# Mutations in a nanobody designed against an Amycolatopsis TetR family transcriptional regulator

Target, the TetR family regulator: MPEPVKGLRERKRLETHRALATTAVRLVAERGLDQVTVEDISAAAGVSPRTFFNYFASKEDAVVIAHADTAERTQRTIEKFLATPKEVSTPRAFVDALKEDFAQVDENREEWLGRMKAIQENATLHSRAVAMNHDTIAPMIEAIARRTGVDPKADLYPALVLSTLGGAVNAVLMLWYQHDGRMSALDLLDDAVELLLAGLPEPGGRAR

Starting nanobody, numbered sequentially along the chain: EVQLVESGGGLVQAGGSLRLSCVASGIDVESAWLAWYRQPPGNERDWVATISEYFILYADSVKGRFTVSRDNAKNTLYLQMNSLEPEDTATYYCWDIYGDIWGQGTLVTVSS

In silico complex, binder last:
Amino acid sequence: MPEPVKGLRERKRLETHRALATTAVRLVAERGLDQVTVEDISAAAGVSPRTFFNYFASKEDAVVIAHADTAERTQRTIEKFLATPKEVSTPRAFVDALKEDFAQVDENREEWLGRMKAIQENATLHSRAVAMNHDTIAPMIEAIARRTGVDPKADLYPALVLSTLGGAVNAVLMLWYQHDGRMSALDLLDDAVELLLAGLPEPGGRAR
Amino acid sequence: EVQLVESGGGLVQAGGSLRLSCVASGIDVESAWLAWYRQPPGNERDWVATISEYFILYADSVKGRFTVSRDNAKNTLYLQMNSLEPEDTATYYCWDIYGDIWGQGTLVTVSS
Repeated sequence: MPEPVKGLRERKRLETHRALATTAVRLVAERGLDQVTVEDISAAAGVSPRTFFNYFASKEDAVVIAHADTAERTQRTIEKFLATPKEVSTPRAFVDALKEDFAQVDENREEWLGRMKAIQENATLHSRAVAMNHDTIAPMIEAIARRTGVDPKADLYPALVLSTLGGAVNAVLMLWYQHDGRMSALDLLDDAVELLLAGLPEPGGRAR
Repeated sequence: EVQLVESGGGLVQAGGSLRLSCVASGIDVESAWLAWYRQPPGNERDWVATISEYFILYADSVKGRFTVSRDNAKNTLYLQMNSLEPEDTATYYCWDIYGDIWGQGTLVTVSS
């Protein structure tokens, strides 16, 4: 489904956010986090430092926050997930709902390689990336709970599914990065969910 | 049977405020998973905000200006819209996400 049509002001906001984020990722990947300032990012993106701070609280946020419309993307993922036929398993339905957003990894390969490099090289950025997903947790846990008919405060399943799939996404991005983004991130995500659904069988087993 | 009826739309000047209501029947707004959407003239519907028993989530374009709330005794969902801009001009809908039931909408026009 195509993205909603947006007004001119909103399009300019999303474009400026993306330009700042892309610039921050490129400079940090090239020079290292400690060698890049907000002034450097602002100048390279053609804006003032004041404009930078309208979009990001820090240079670290500019590296780890890929999208200005995170709340809208969360809502869209939830809607796709809940609309998936009940015959599809819950972990598969959730992964399928993420695919539109996750496709950006393959589509913006150079940006994502730079972002992964920056995160891998800087523990501070890793911690910040984890923190930035905090507001998505409760909506996604509730979506899984609603789909499966359980109480999210009493049943382990919704939080367990979300945490496990989060770990799978991380593993996919790490392997994708290790191969210089030459594998399909979407294909790796499909492989990961199939392995989870199979119960994480030993690789190669006795049939290698 | 689930029904949702929006009201409170109208004409307002830029910078102004407006409160929309969505009266529900057939579900309890206290525990329901409800959303506000809006459809600008000639455009597709845009998500505005979602509320459930456990969370409230706002689109970034309205965060800080719009507030969702509920009155459980009246079984009514509200959208308080402050600092309105011409880009907020749209027909506003409430939606029962789980039941996939939409209201008929209420028109908000923000003049410059």

All structures and changes in binding described here were computed, and none was measured.

## E53H

E53H, in CDR2, was a far poorer predicted binder than the starting design, which remained the baseline. E53 had only grazed target E142, and with histidine no reliable binding pose emerged. So slight an original contact did not explain the loss.

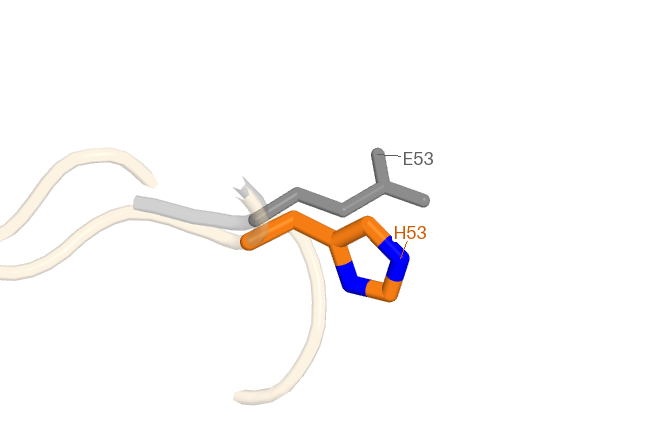
E53H, with no target residue near enough to draw; close-ups show old side chains in gray, new ones in orange and target residues in blue. In every panel, a dashed line is a polar contact in that particular model; the text counts only contacts that most of the models share.

## F55Y/Y98N

F55Y/Y98N raised computed binding and became the baseline. In CDR2, Y55 kept the phenylalanine's packing against target A138, P139 and E142 while adding a hydroxyl. In CDR3, Y98 had rested against target R146, which the smaller asparagine hardly reached. Binder W33 also lost contact with E142. These changes did not account for the gain, and neither mutation could be credited alone.

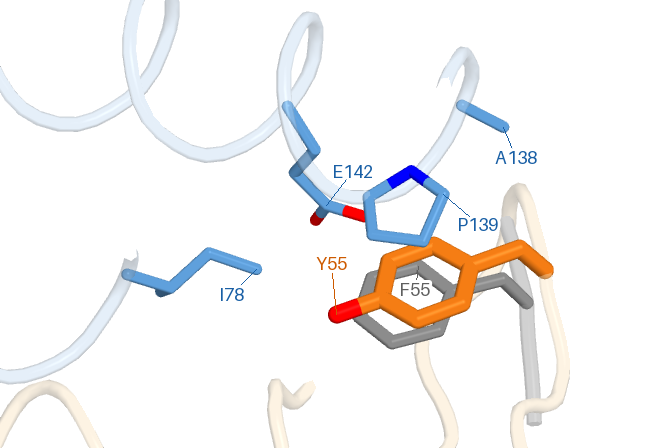
F55Y beside target I78, A138, P139 and E142.

## S31T/S52R

S31T/S52R underperformed badly in silico and was dropped. The backbone of S31 in CDR1 had hydrogen-bonded to target R146, and S52 in CDR2 to target E142. The variant could not be placed with confidence. Arginine complements glutamate in charge but may have been too bulky here, although its effect was not separated from the threonine's.

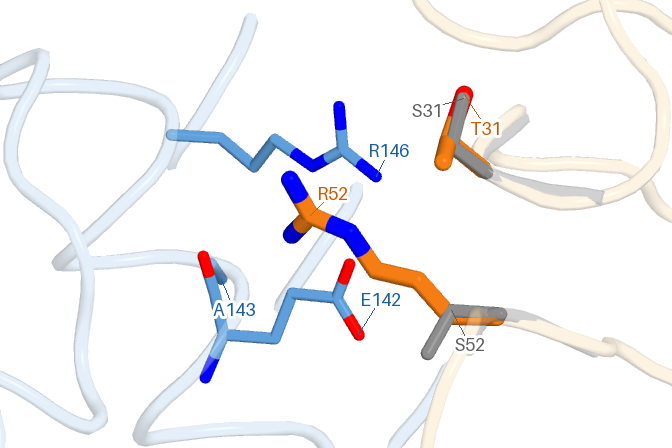
S31T/S52R overlaid on the baseline pose, with target E142, A143 and R146.

## W33L

W33L, in CDR1, was a better predicted binder and was carried forward. Tryptophan had lain against target I78, L82, A143 and R146, whereas leucine retained only R146. The gain therefore did not come from broader contact. A smaller nonpolar side chain may have let the neighboring loops settle more easily against the target.

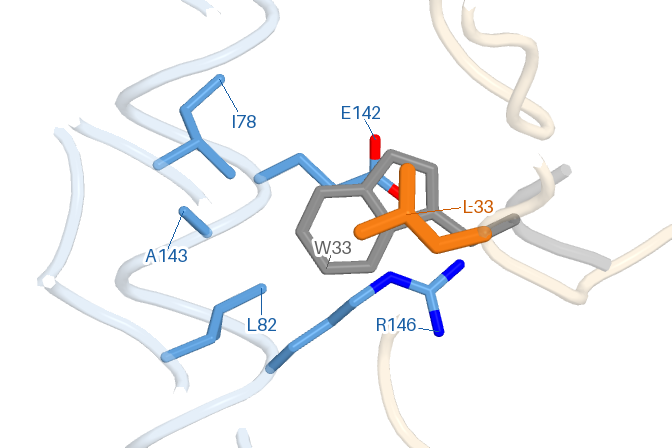
W33L with target I78, L82, E142, A143 and R146.

## Y55S

With Y55S, computed binding fell sharply, and tyrosine was retained. The ring had covered target A138, P139 and E142, but serine reached only P139, probably leaving this largely nonpolar patch poorly filled. A salt bridge between binder D46 and target K6 also disappeared.

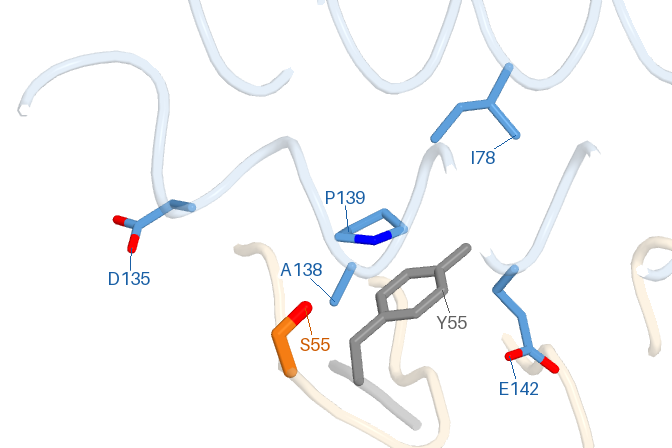
Y55S with target I78, D135, A138, P139 and E142.

## Y58L

Y58L left predicted binding essentially unchanged and was not adopted. Both side chains at this CDR2 position only brushed target A71. The bridge from binder D46 to target K6 was again lost, suggesting that it mattered little and that the cost of Y55S had come mainly from removing the ring.

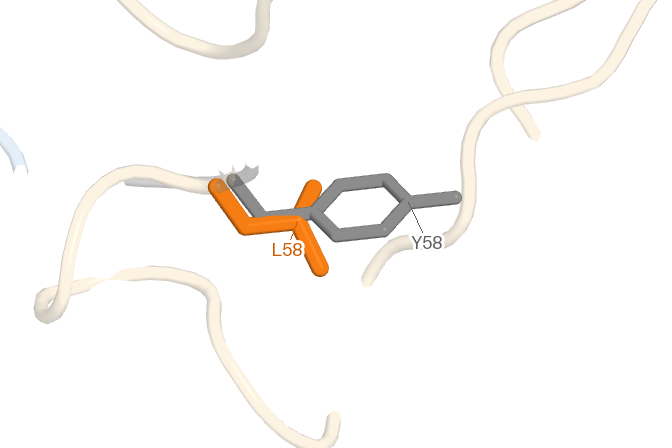
Y58L, with no target residue close enough to be shown.

## L57M

L57M outperformed the baseline in silico and replaced it. Leucine at this CDR2 position had packed against target A71 and T74. Methionine kept those contacts and added Q75, so its longer, flexible side chain plausibly followed the helix surface more closely.

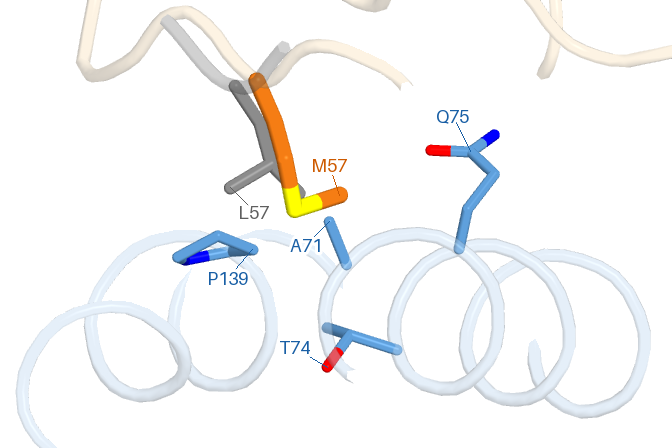
L57M with target A71, T74, Q75 and P139.

## A32I/L33I

A32I/L33I, in CDR1, was a poorer predicted binder and was set aside. Position 32 remained in marginal contact with target R146, while I33 kept leucine's packing on R146 and also reached target E142. The added contact did not explain a decline. Branching close to the backbone may have fitted poorly at either position.

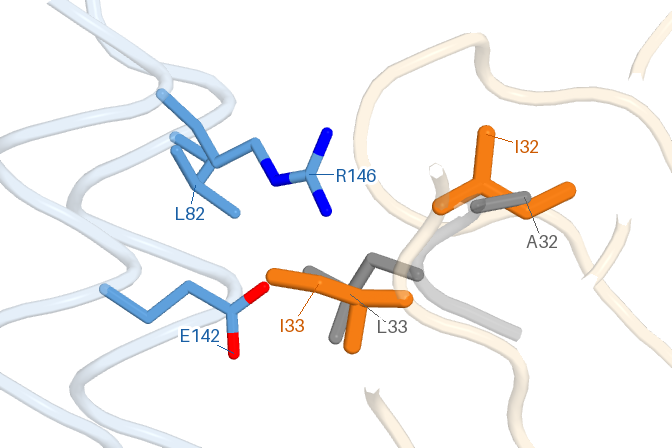
A32I/L33I with target L82, E142 and R146.

## Y55D/Y58V

Computed binding dropped steeply with Y55D/Y58V, leaving the baseline unchanged. No dependable pose was obtained. Y58 had been peripheral and had tolerated leucine, making Y55D the likelier cause: it replaced the ring over target A138, P139 and E142 with a short acid that could repel E142.

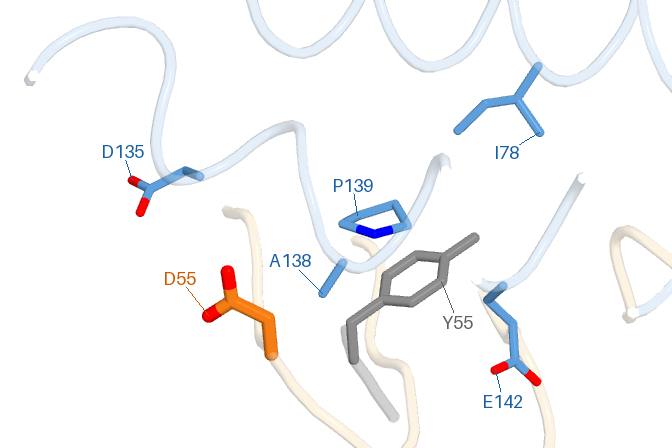
Y55D with target I78, D135, A138, P139 and E142.

## S31K/S52G

S31K/S52G increased computed binding and became the new baseline. K31 preserved the backbone hydrogen bond to target R146. G52 gave up serine's hydrogen bond to target E142 and only skimmed E142 and R146, but binder E53 and Y54 gained backbone hydrogen bonds to E142. Glycine may have allowed CDR2 to close around that glutamate, though a contribution from lysine could not be excluded.

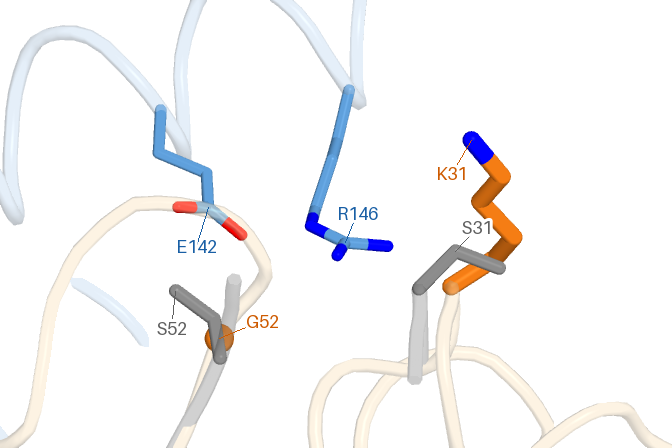
S31K/S52G with target E142 and R146.

## L33N/Y58S

L33N/Y58S underperformed in silico and was not kept. N33 still lay against target R146, and S58, like tyrosine, scarcely met target A71. Binder M57 gained contact with target P139, while binder Y54 lost its packing on target E142. Polar asparagine may have suited the hydrocarbon stem of R146 less well than leucine, but the mutations were not tested separately.

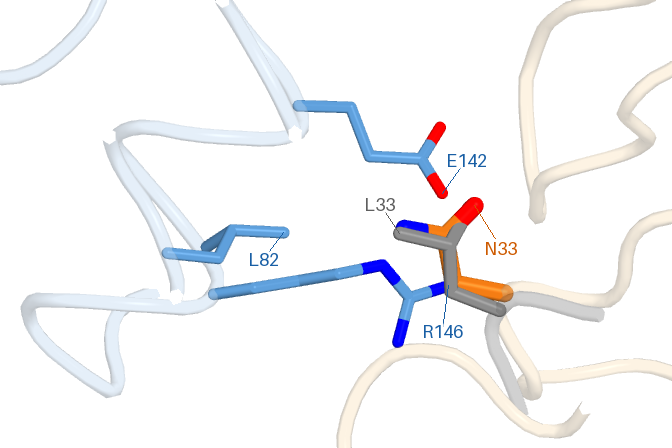
L33N with target L82, E142 and R146.

## G52R/Y55W

G52R/Y55W was a much poorer predicted binder and was discarded. G52 had sat at the edge of target E142 and R146, and Y55 against target A138, P139 and E142. Enlarging both left no credible pose. Crowding around E142 was a possible cause, consistent with the earlier R52 variant, so the effect of tryptophan itself remained unknown.

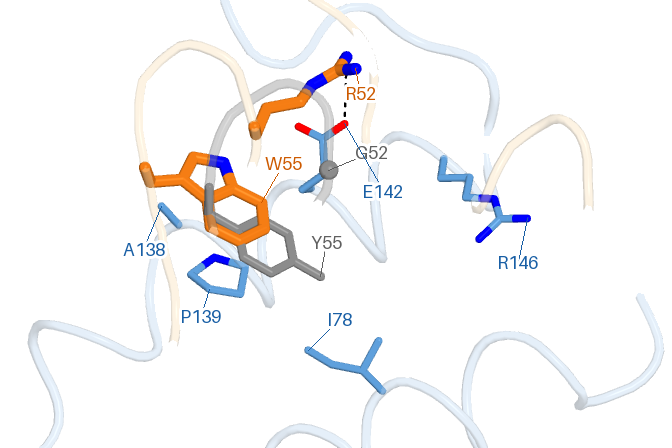
G52R/Y55W with target I78, A138, P139, E142 and R146.

## E53K/Y55V

E53K/Y55V lowered computed binding substantially, and the baseline stood. K53 kept the backbone hydrogen bond to target E142. V55 retained tyrosine's partners, A138, P139 and E142, and added a backbone hydrogen bond to E142. Binder Y54 lost its packing on E142 but hydrogen-bonded to target D151, and binder M57 reached P139.

These contacts did not explain the decline. Valine may have filled the patch less fully than a ring, or position 53 may have needed glutamate, as E53H had suggested.

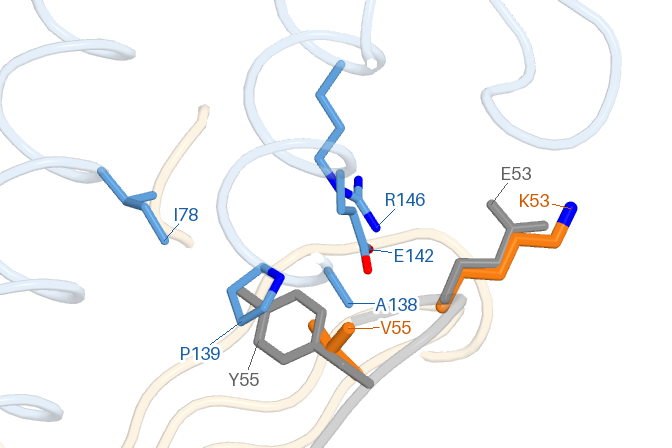
E53K/Y55V with target I78, A138, P139, E142 and R146.

## T50V/Y54N

T50V/Y54N, in CDR2, fell far below the baseline in silico and was not retained. Valine, similar in shape to threonine but lacking its hydroxyl, touched target Q75 without the former hydrogen bond. Y54 had packed against target E142, P152 and K153 and made a backbone hydrogen bond to E142, whereas asparagine kept only a glancing contact with E142. Either loss could have been responsible.

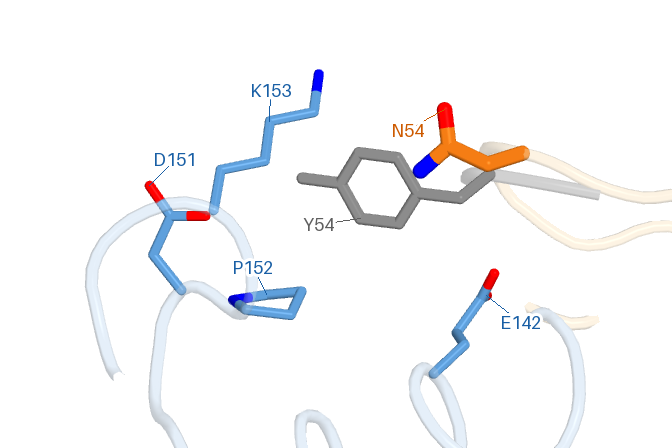
Y54N with target E142, D151, P152 and K153.

## L33D

L33D was a markedly poorer predicted binder, so leucine stayed. Aspartate exchanged nonpolar packing on target R146 for a salt bridge with it, but also placed a negative charge near target E142. Binder E53 now lay close to E142 as well. Repulsion among these acids and the cost of stripping water from aspartate probably outweighed the salt bridge.

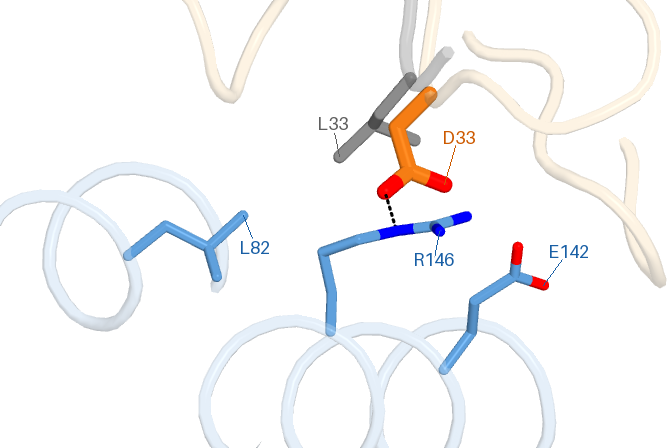
L33D with target L82, E142 and R146.

## Final design

The best design carried S31K/W33L/S52G/F55Y/L57M/Y98N. It was a far better predicted binder than the starting nanobody, and its interface was modelled with confidence.

Final sequence: EVQLVESGGGLVQAGGSLRLSCVASGIDVEKALLAWYRQPPGNERDWVATIGEYYIMYADSVKGRFTVSRDNAKNTLYLQMNSLEPEDTATYYCWDINGDIWGQGTLVTVSS

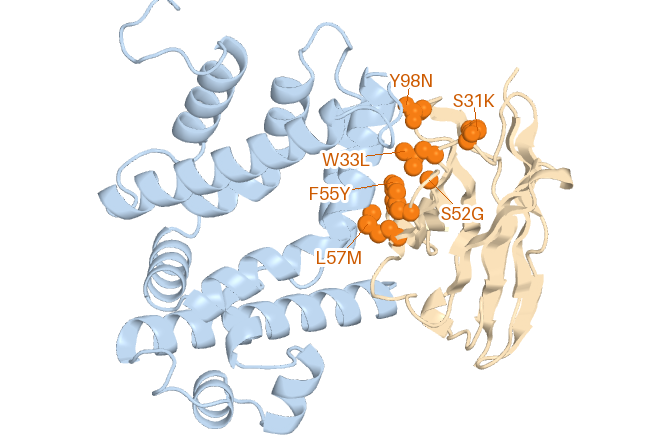
The final complex, with the target in pale blue, the binder in pale orange and side chains that differ from the start as orange spheres.

## What the predictions favored

Around target E142 and R146, the predictions favored backbone hydrogen bonds from binder positions 31, 53 and 54, with a medium-sized nonpolar leucine at 33. Glycine at 52 was favored together with lysine at 31, and asparagine at 98 together with tyrosine at 55. The preferred CDR2 placed aromatic rings at 54, against target P152 and K153, and at 55, over A138 and P139. It also had a flexible methionine at 57 along target A71, T74 and Q75, and a hydroxyl at 50 for Q75.

Several contacts were never varied. Binder Y37 and W95 met target E79, binder W47 and A59 lay along the helix around E72, and binder E87 formed a salt bridge with target R9.

The predictions argued against aspartate at 33, serine at 55 and histidine at 53. With less certainty, because they appeared only in paired mutations, they also disfavored arginine at 52, lysine at 53, an acid at 55, and losing the ring at 54 along with the hydroxyl at 50.